# Reading a nanobody interface, one side chain at a time

The target is an organic solvent tolerance-like N-terminal domain-containing protein from Sulfurimonas sp., possibly a single domain of it. The site lies mostly on its β-strands, where exposed backbone runs beside a largely hydrophobic surface. The binder is a 125-residue nanobody (VHH).

Target sequence: MLGSAATRYSNRYTVQNIDYTDNEKEEYIANMKAQHGIYKDNIVTLSGNVAYVRDDGLTFKTQKAVYKKKTSSVVSDVGYVAYLNDSIIKGSYIRYNNKKNRIFSKNVRAKIELQER

Starting nanobody: DVQLVESGGGLVNPGGSLRLSCAASGRTFSERDMGWFRQAPGKEREFVVAISRGGTINDAVSLEGRFTISRDNAKNTVYLQINSLRPEDTAVYYCASTLRNLGIFGGVEELYQYWGQGTLVTVSS

Co-folded model of the target and the binder:
């Protein structure tokens, strides 16, 4: 767990100013930032300007994301904005199950700022 | 140029099942993300399910897991299996395709480049 401050309670662990870089993949380098993180009962909750940025052109921003280690799933249910190439994508809900490689989405719209080439 | 042709629509009884097919032209099918959308009378077109070139599946949350997508790259075809059909599933079903790698955004209609003309599914009431 990477951050500028960390506090341990008897049944949970909190971190401030999270900044984590994953460079294990050949296809891209990913960075995760958030103002706050709570780890409790195999659940990681990130909040406060959560940003997931890949150097291959994906940026995903939300105010809250929940990762459940038991099911290897990530949920954002408070809304998000993503940037994918020239597209701005806004949605209210997305859930990704990493073990099943399966996504559930809702109310997703995009603006394409440039003509496709 | 990409052509998409849906087939398999028709009239079905409630509780029944139906399999739709979407045949795609061209040599780049294995590099395409594919999706199914539907438009009921008087409603806006809505996302149903999508499958990426790598097999990642995106489902619409509002649908109860009754829709299953699969692809056969050897036949340049994507399939939609619809189970436990209900009258509210009555719609024109559209196949869509894109060379964009949509990743987790397979449900974003605006990112699809090519569309079929649709096939009508009617579930009797």
């Amino acid at each position: 767990m990477l951050g500028s401050a960390a506090t341990r309670y008897s049944n949970r662990y909190t971190v401030q100013n999270i900044d984590y870089t994953d460079n294990e993949k050949e296809e891209y380098i990913a960075n995760m930032k958030a103002q706050h993180g709570i780890y409790k009962d195999n659940i990681v909750t990130l909040s406060g300007n959560v940003a997931y940025v890949r150097d291959d052109g994906l940026t995903f921003k939300t105010q809250k994301a929940v990762y459940k280690k038991k099911t290897s799933s990530v949920v954002s249910d408070v809304g998000y904005v993503a940037y994918l190439n020239d597209s701005i994508i806004k949605g209210s809900y997305i859930r990704y199950n990493n073990k099943k490689n399966r996504i559930f989405s809702k109310n997703v719209r995009a603006k394409i700022e440039l003509q496709e080439r | 140029d990409v052509q998409l042709v849906e087939s398999g629509g028709g009239l079905v009884n409630p509780g029944g099942s139906l399999r739709l097919s979407c045949a795609a032209s061209g040599r780049t099918f294995s590099e395409r993300d594919m999706g199914w959308f539907r438009q009921a009378p008087g409603k806006e077109r809505e996302f149903v399910v999508a499958i990426s070139r790598g097999g990642t599946i995106n489902d619409a949350v509002s649908l109860e897991g009754r829709f299953t997508i699969s692809r056969d790259n050897a036949k340049n075809t994507v399939y939609l299996q619809i189970n436990s059909l209900r009258p509210e599933d009555t719609a024109v079903y559209y196949c869509a395709s894109t060379l964009r790698n949509l990743g987790i955004f397979g449900g974003v209609e605006e990112l699809y480049q090519y569309w079929g003309q649709g096939t009508l599914v009617t579930v009797s009431s």

Every structure and binding outcome here is a computational prediction, not a laboratory measurement. Numbering runs sequentially along each chain and follows no antibody scheme.

In the starting model, the nanobody's CDR2 pairs with the target like an extra strand. Binder I57 and D59, with framework residue V61, form backbone hydrogen bonds along target N101, I103 and S105. CDR3 supplies hydrophobic side chains, including I104 against target I94 and I103, and F105 against target L58, Y80, A82 and I89.

Each mutant is built from, and compared with, the best design so far, called the template.

## The CDR2 strand

The first mutant, N58Y, is predicted to weaken binding. Binder N58 rests against target I103 and hydrogen-bonds to target S105. With tyrosine there, the nanobody cannot be placed reliably, so there are no new contacts to interpret. The ring may be too bulky beside the paired strands. The starting design remains the template.

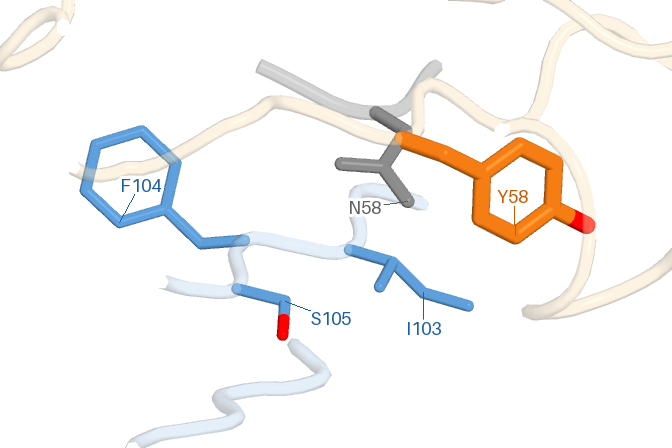
N58Y beside target I103, F104 and S105, with the old side chain in gray, the new one in orange and target residues in blue. Each close-up shows one of several predicted models, with close polar atoms joined by dashes; the text follows the consensus of the predictions, so the two can differ.

Next door, D59G is predicted to improve binding. The aspartate forms a salt bridge with target R102 and touches target F104. Glycine gives up both but keeps the backbone hydrogen bonds to target I103 and S105. CDR3 also resettles: binder I104 reaches target I89, binder F105 trades target L58 and Y80 for Y83 and L84, and binder V108 leaves target V108.

The salt bridge appears dispensable, perhaps because exposed charges are already well served by water. The gain could come from a more flexible backbone or from the repacking. D59G joins the template.

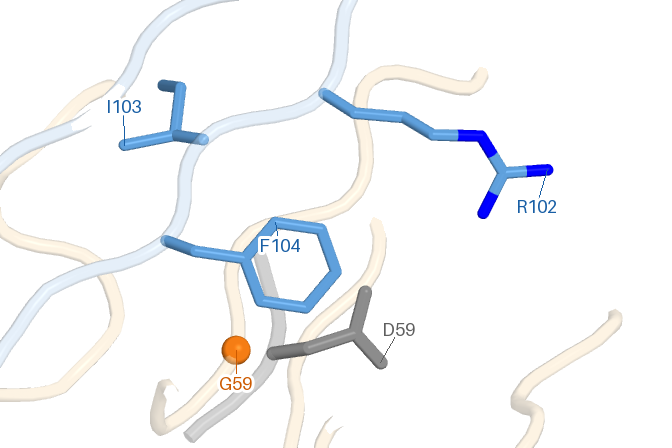
D59G with target R102, I103 and F104.

## CDR3 positions 107 and 108

For G107Y, the predicted effect is positive. Binder G107 has no consistent partner, whereas the tyrosine lies against target V108. The binder's own V108 meanwhile gains target I89 and loses target A110. A broad ring can cover hydrophobic surface that glycine leaves open, which plausibly accounts for the gain. The template now carries D59G/G107Y.

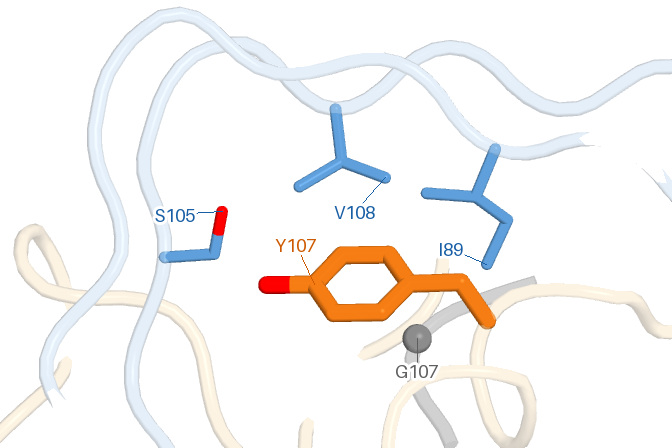
G107Y near target I89, S105 and V108.

V108F is predicted to impair binding severely. In the template, binder V108 sits against target I89 and I112, a natural match of aliphatic side chains. The mutant yields no trustworthy arrangement of the complex. A phenyl ring may simply exceed the space available, and valine stays.

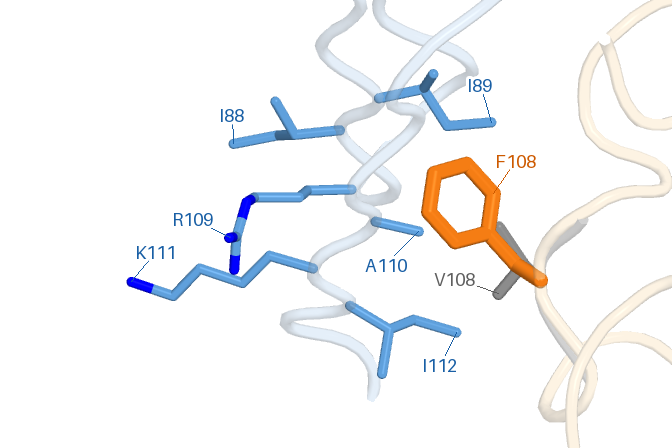
V108F laid onto the template's pose, with target I89, A110 and I112 among the residues drawn.

## CDR2 and the middle of CDR3

G59V leaves predicted binding about the same. The nanobody nevertheless slides along the target strand. The backbone at binder position 59 now pairs with target N101 and I103 instead of I103 and S105, and the valine touches target R102. Binder V61 takes up contacts with target R102 and I103, while binder T56 and I57 lose contacts with target N101, and I57 also with target R102. These exchanges seem to cancel, and the template keeps glycine.

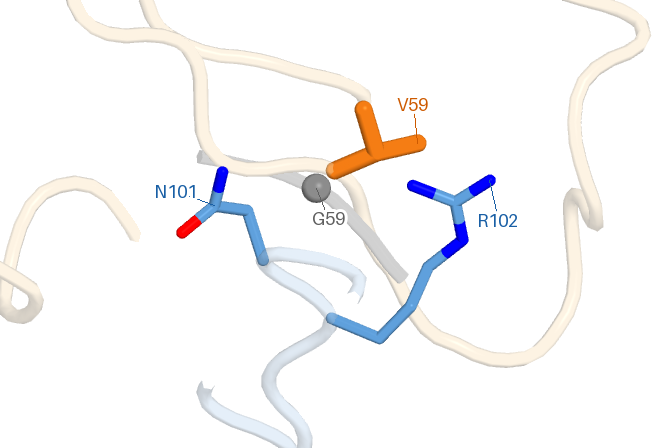
G59V with target N101 and R102, the template laid onto the new pose.

In CDR3, G103L is predicted to strengthen binding. The glycine only grazes target I103, while leucine reaches target L58. In CDR2, binder I57 gains target F104 and binder N58 gains a hydrogen bond to the backbone of target I103, although binder V108 loses target I89. Giving position 103 a side chain long enough to meet the target probably helps. The template becomes D59G/G103L/G107Y.

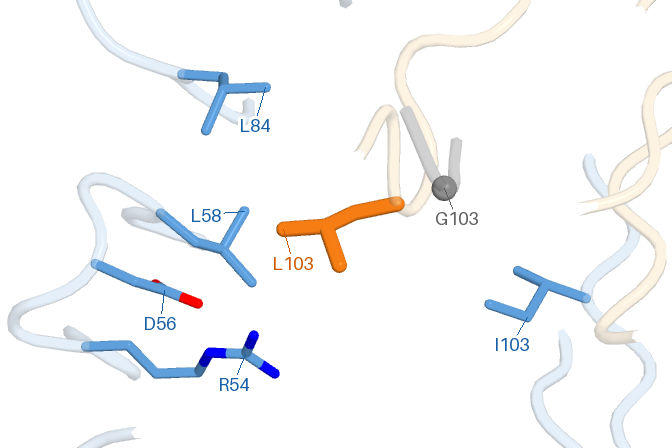
G103L among target R54, D56, L58, L84 and I103.

N58Y returns on this template, and its predicted effect is strongly negative. The asparagine's hydrogen bond to the backbone of target I103 gives way to ring packing on that residue. Binder L103 moves from target L58 to L84, binder I57 loses target F104, and binder I104 loses target I103. New contacts from binder T56 to target N101 and from binder F105 to target I112 apparently fail to compensate. Accommodating the ring seems to disturb the wider interface, and the change is dropped.

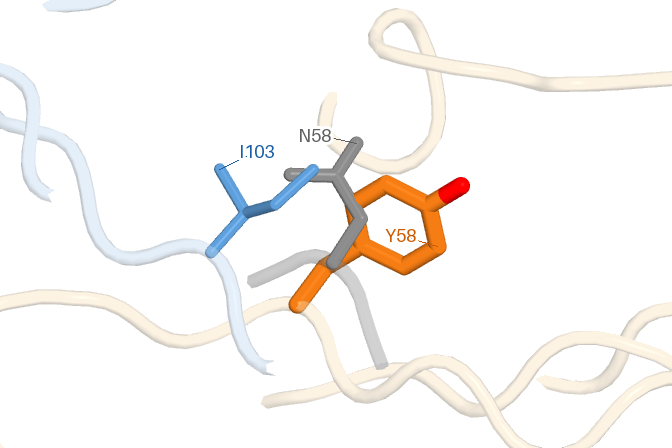
N58Y next to target I103.

With N58I, predicted binding is essentially unchanged. Isoleucine also replaces the hydrogen bond with packing on target I103. Binder T56 gains a hydrogen bond to target N101, and binder Y107 touches target S105. This comparison suggests that tyrosine's problem is its size or shape, since the asparagine's hydrogen bond can go at little cost. The template retains N58.

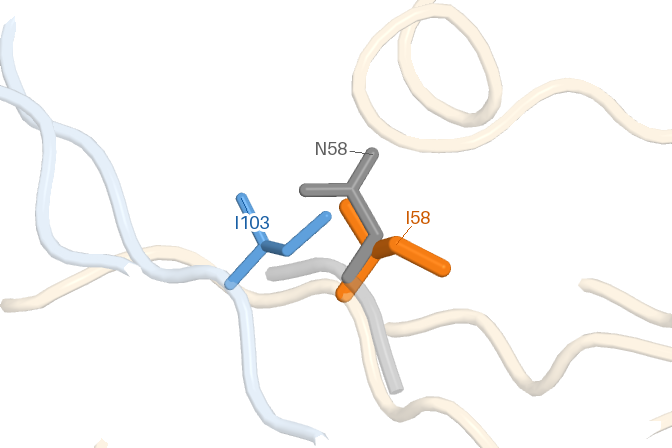
N58I next to target I103.

V108L is predicted to weaken binding sharply. Binder V108 here contacts target S87 and I112, and with leucine the model finds no dependable placement for the nanobody. Leucine is only one carbon larger, but it branches farther from the backbone. Hydrophobicity alone seems insufficient at this position, and the mutant is set aside.

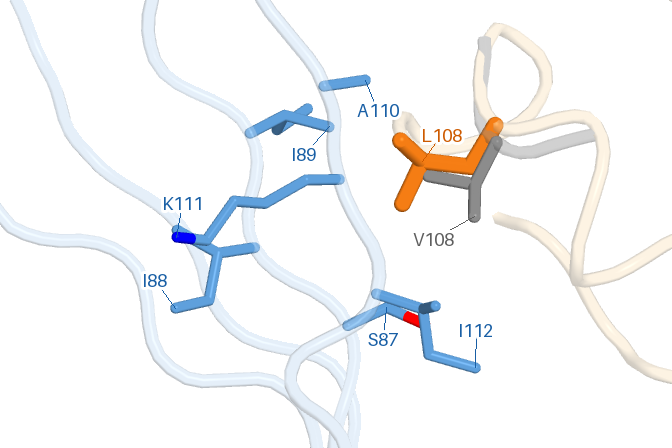
V108L laid onto the template's pose, with target residues including S87, I89 and I112.

L103Q is predicted to improve binding. Where leucine leans on target L58, glutamine hydrogen-bonds to target R54 and lies against target L84. This edge of the site mixes charged and nonpolar residues, which may suit an amide on a short hydrocarbon stem.

The whole nanobody also shifts. Binder G59 gains a backbone pairing with target N101 as binder I57 loses it, binder V61 pairs with target I103 and touches target R102, and binder T56 leaves target N101 and I103. The benefit may therefore extend beyond the glutamine's own contacts. The template is now D59G/G103Q/G107Y.

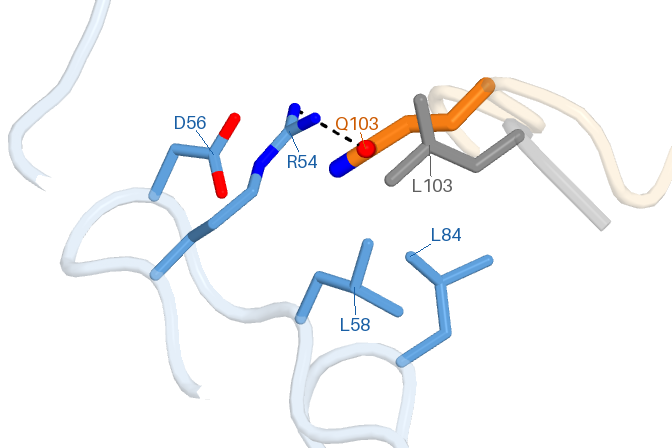
L103Q with target R54, D56, L58 and L84.

The predicted effect of G59L is negative. Leucine preserves the backbone hydrogen bonds to target N101 and I103 and adds contact with target R102, so the contacts do not explain the loss. Aspartate, valine and leucine have each engaged target R102 without outperforming glycine, which stays.

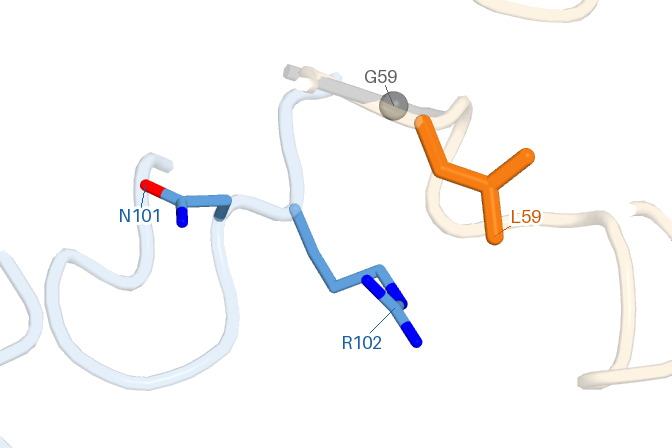
G59L beside target N101 and R102.

## Either side of the CDR3 hydrophobic core

Changing the binder's own N101, in N101R, makes no appreciable difference to predicted binding. Both asparagine and arginine merely brush target L84, though framework residue F47 picks up a contact with target I103. The position appears peripheral, and the change is not carried forward.

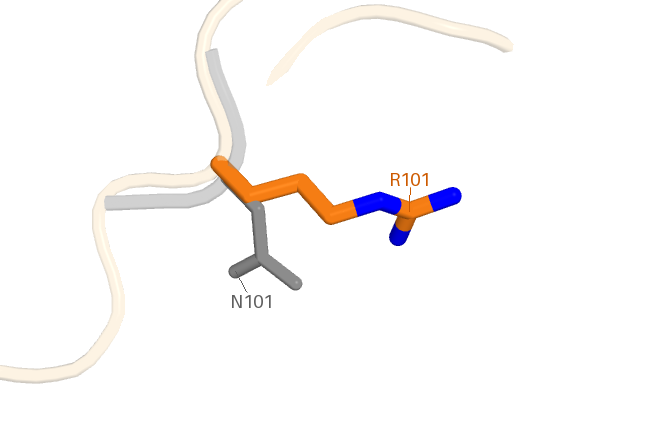
Binder change N101R, with no target residue close enough to be drawn.

V108T is predicted to impair binding greatly. Binder V108 now nestles against target I89 and V108, whereas threonine touches target A110 instead. Threonine has nearly valine's shape but swaps a methyl group for a hydroxyl, which is costly to bury without a partner. Together with the phenylalanine and leucine mutants, this suggests a position that needs to be both compact and nonpolar. Valine is kept.

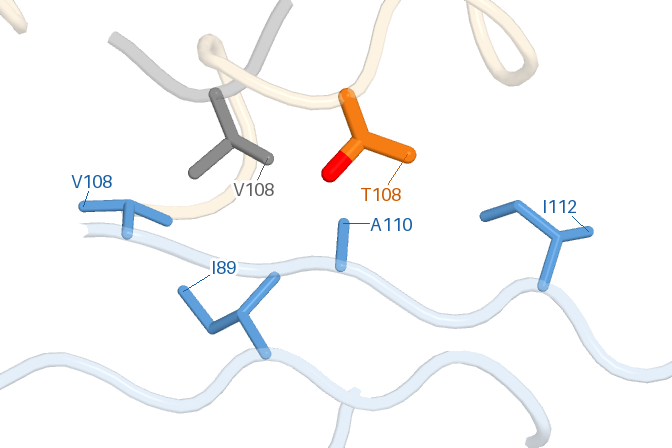
Binder change V108T among target I89, V108, A110 and I112.

R100D has a large negative predicted effect. Binder R100 lies along target I112 and hydrogen-bonds to the backbone of target E113. Aspartate makes no lasting contact, and binder E110 also loses target A110. The shorter side chain lacks arginine's reach and hydrogen-bond donors, and its charge may be unwelcome near target E113. Arginine remains.

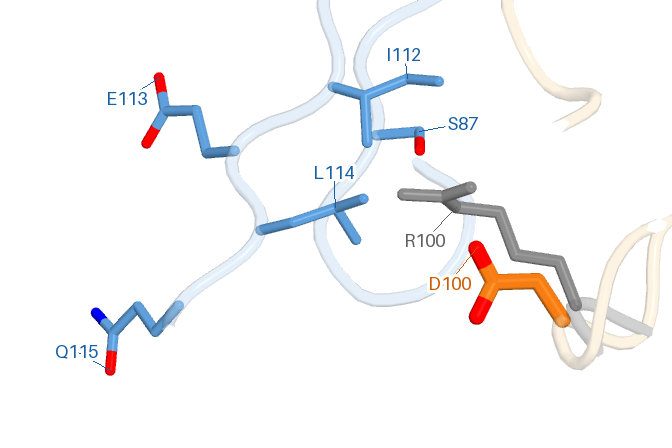
R100D with target S87, I112, E113, L114 and Q115.

Y107N is predicted to weaken binding substantially. In this template, binder Y107 hydrogen-bonds to target Y80 and spreads across target I103, S105 and V108. Asparagine retains only target I103, and a new contact between binder F105 and target Y80 does not appear to make up the difference. Like glycine, asparagine is probably too small to span this patch. Tyrosine stays.

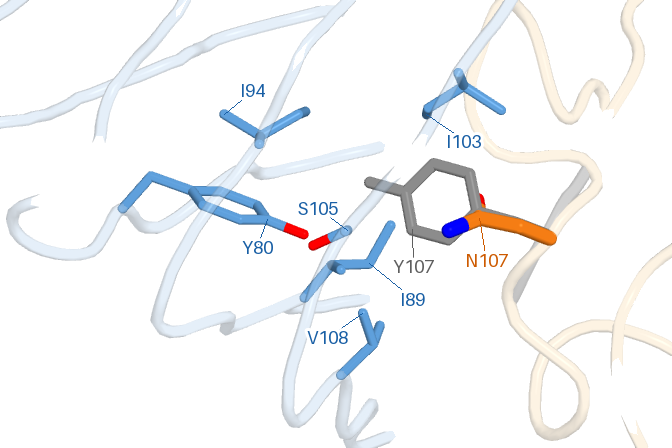
Y107N with target residues including Y80, I103, S105 and V108.

## The whole interface

The best design carries D59G/G103Q/G107Y. It is predicted to bind far better than the starting nanobody, and its interface is modelled with confidence.

Final nanobody: DVQLVESGGGLVNPGGSLRLSCAASGRTFSERDMGWFRQAPGKEREFVVAISRGGTINGAVSLEGRFTISRDNAKNTVYLQINSLRPEDTAVYYCASTLRNLQIFGYVEELYQYWGQGTLVTVSS

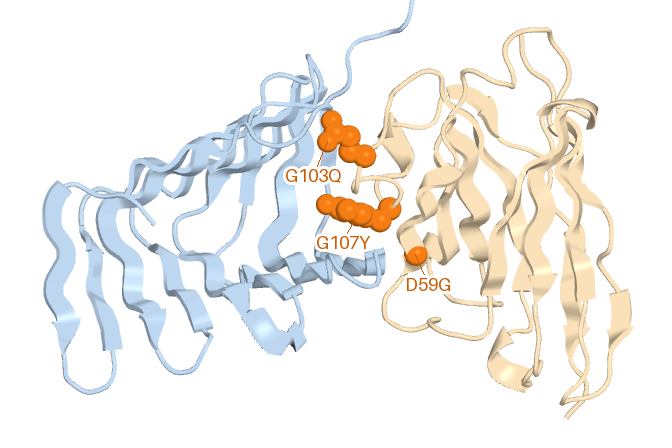
The final complex, with the target in pale blue, the binder in pale orange and the side chains changed by D59G/G103Q/G107Y as orange spheres.

Along the target strand, the predictions favor backbone pairing from binder positions 59 and 61 to target N101 and I103, accompanied by a salt bridge from binder E64 to target K100. Glycine suffices at binder position 59 and valine is tolerated, while aspartate and leucine fare worse. Binder position 58 accepts asparagine or isoleucine, but tyrosine is best avoided.

Across the hydrophobic surface, where binder I104 and F105 sit in the model but are never varied, the predictions favor tyrosine at binder position 107 and valine at 108. Avoid small residues at 107, and larger or more polar ones at 108. At the rim, they favor long polar side chains that both pack and hydrogen-bond: glutamine at binder position 103, toward target R54 and L84, and arginine rather than aspartate at binder position 100, toward target I112 and E113.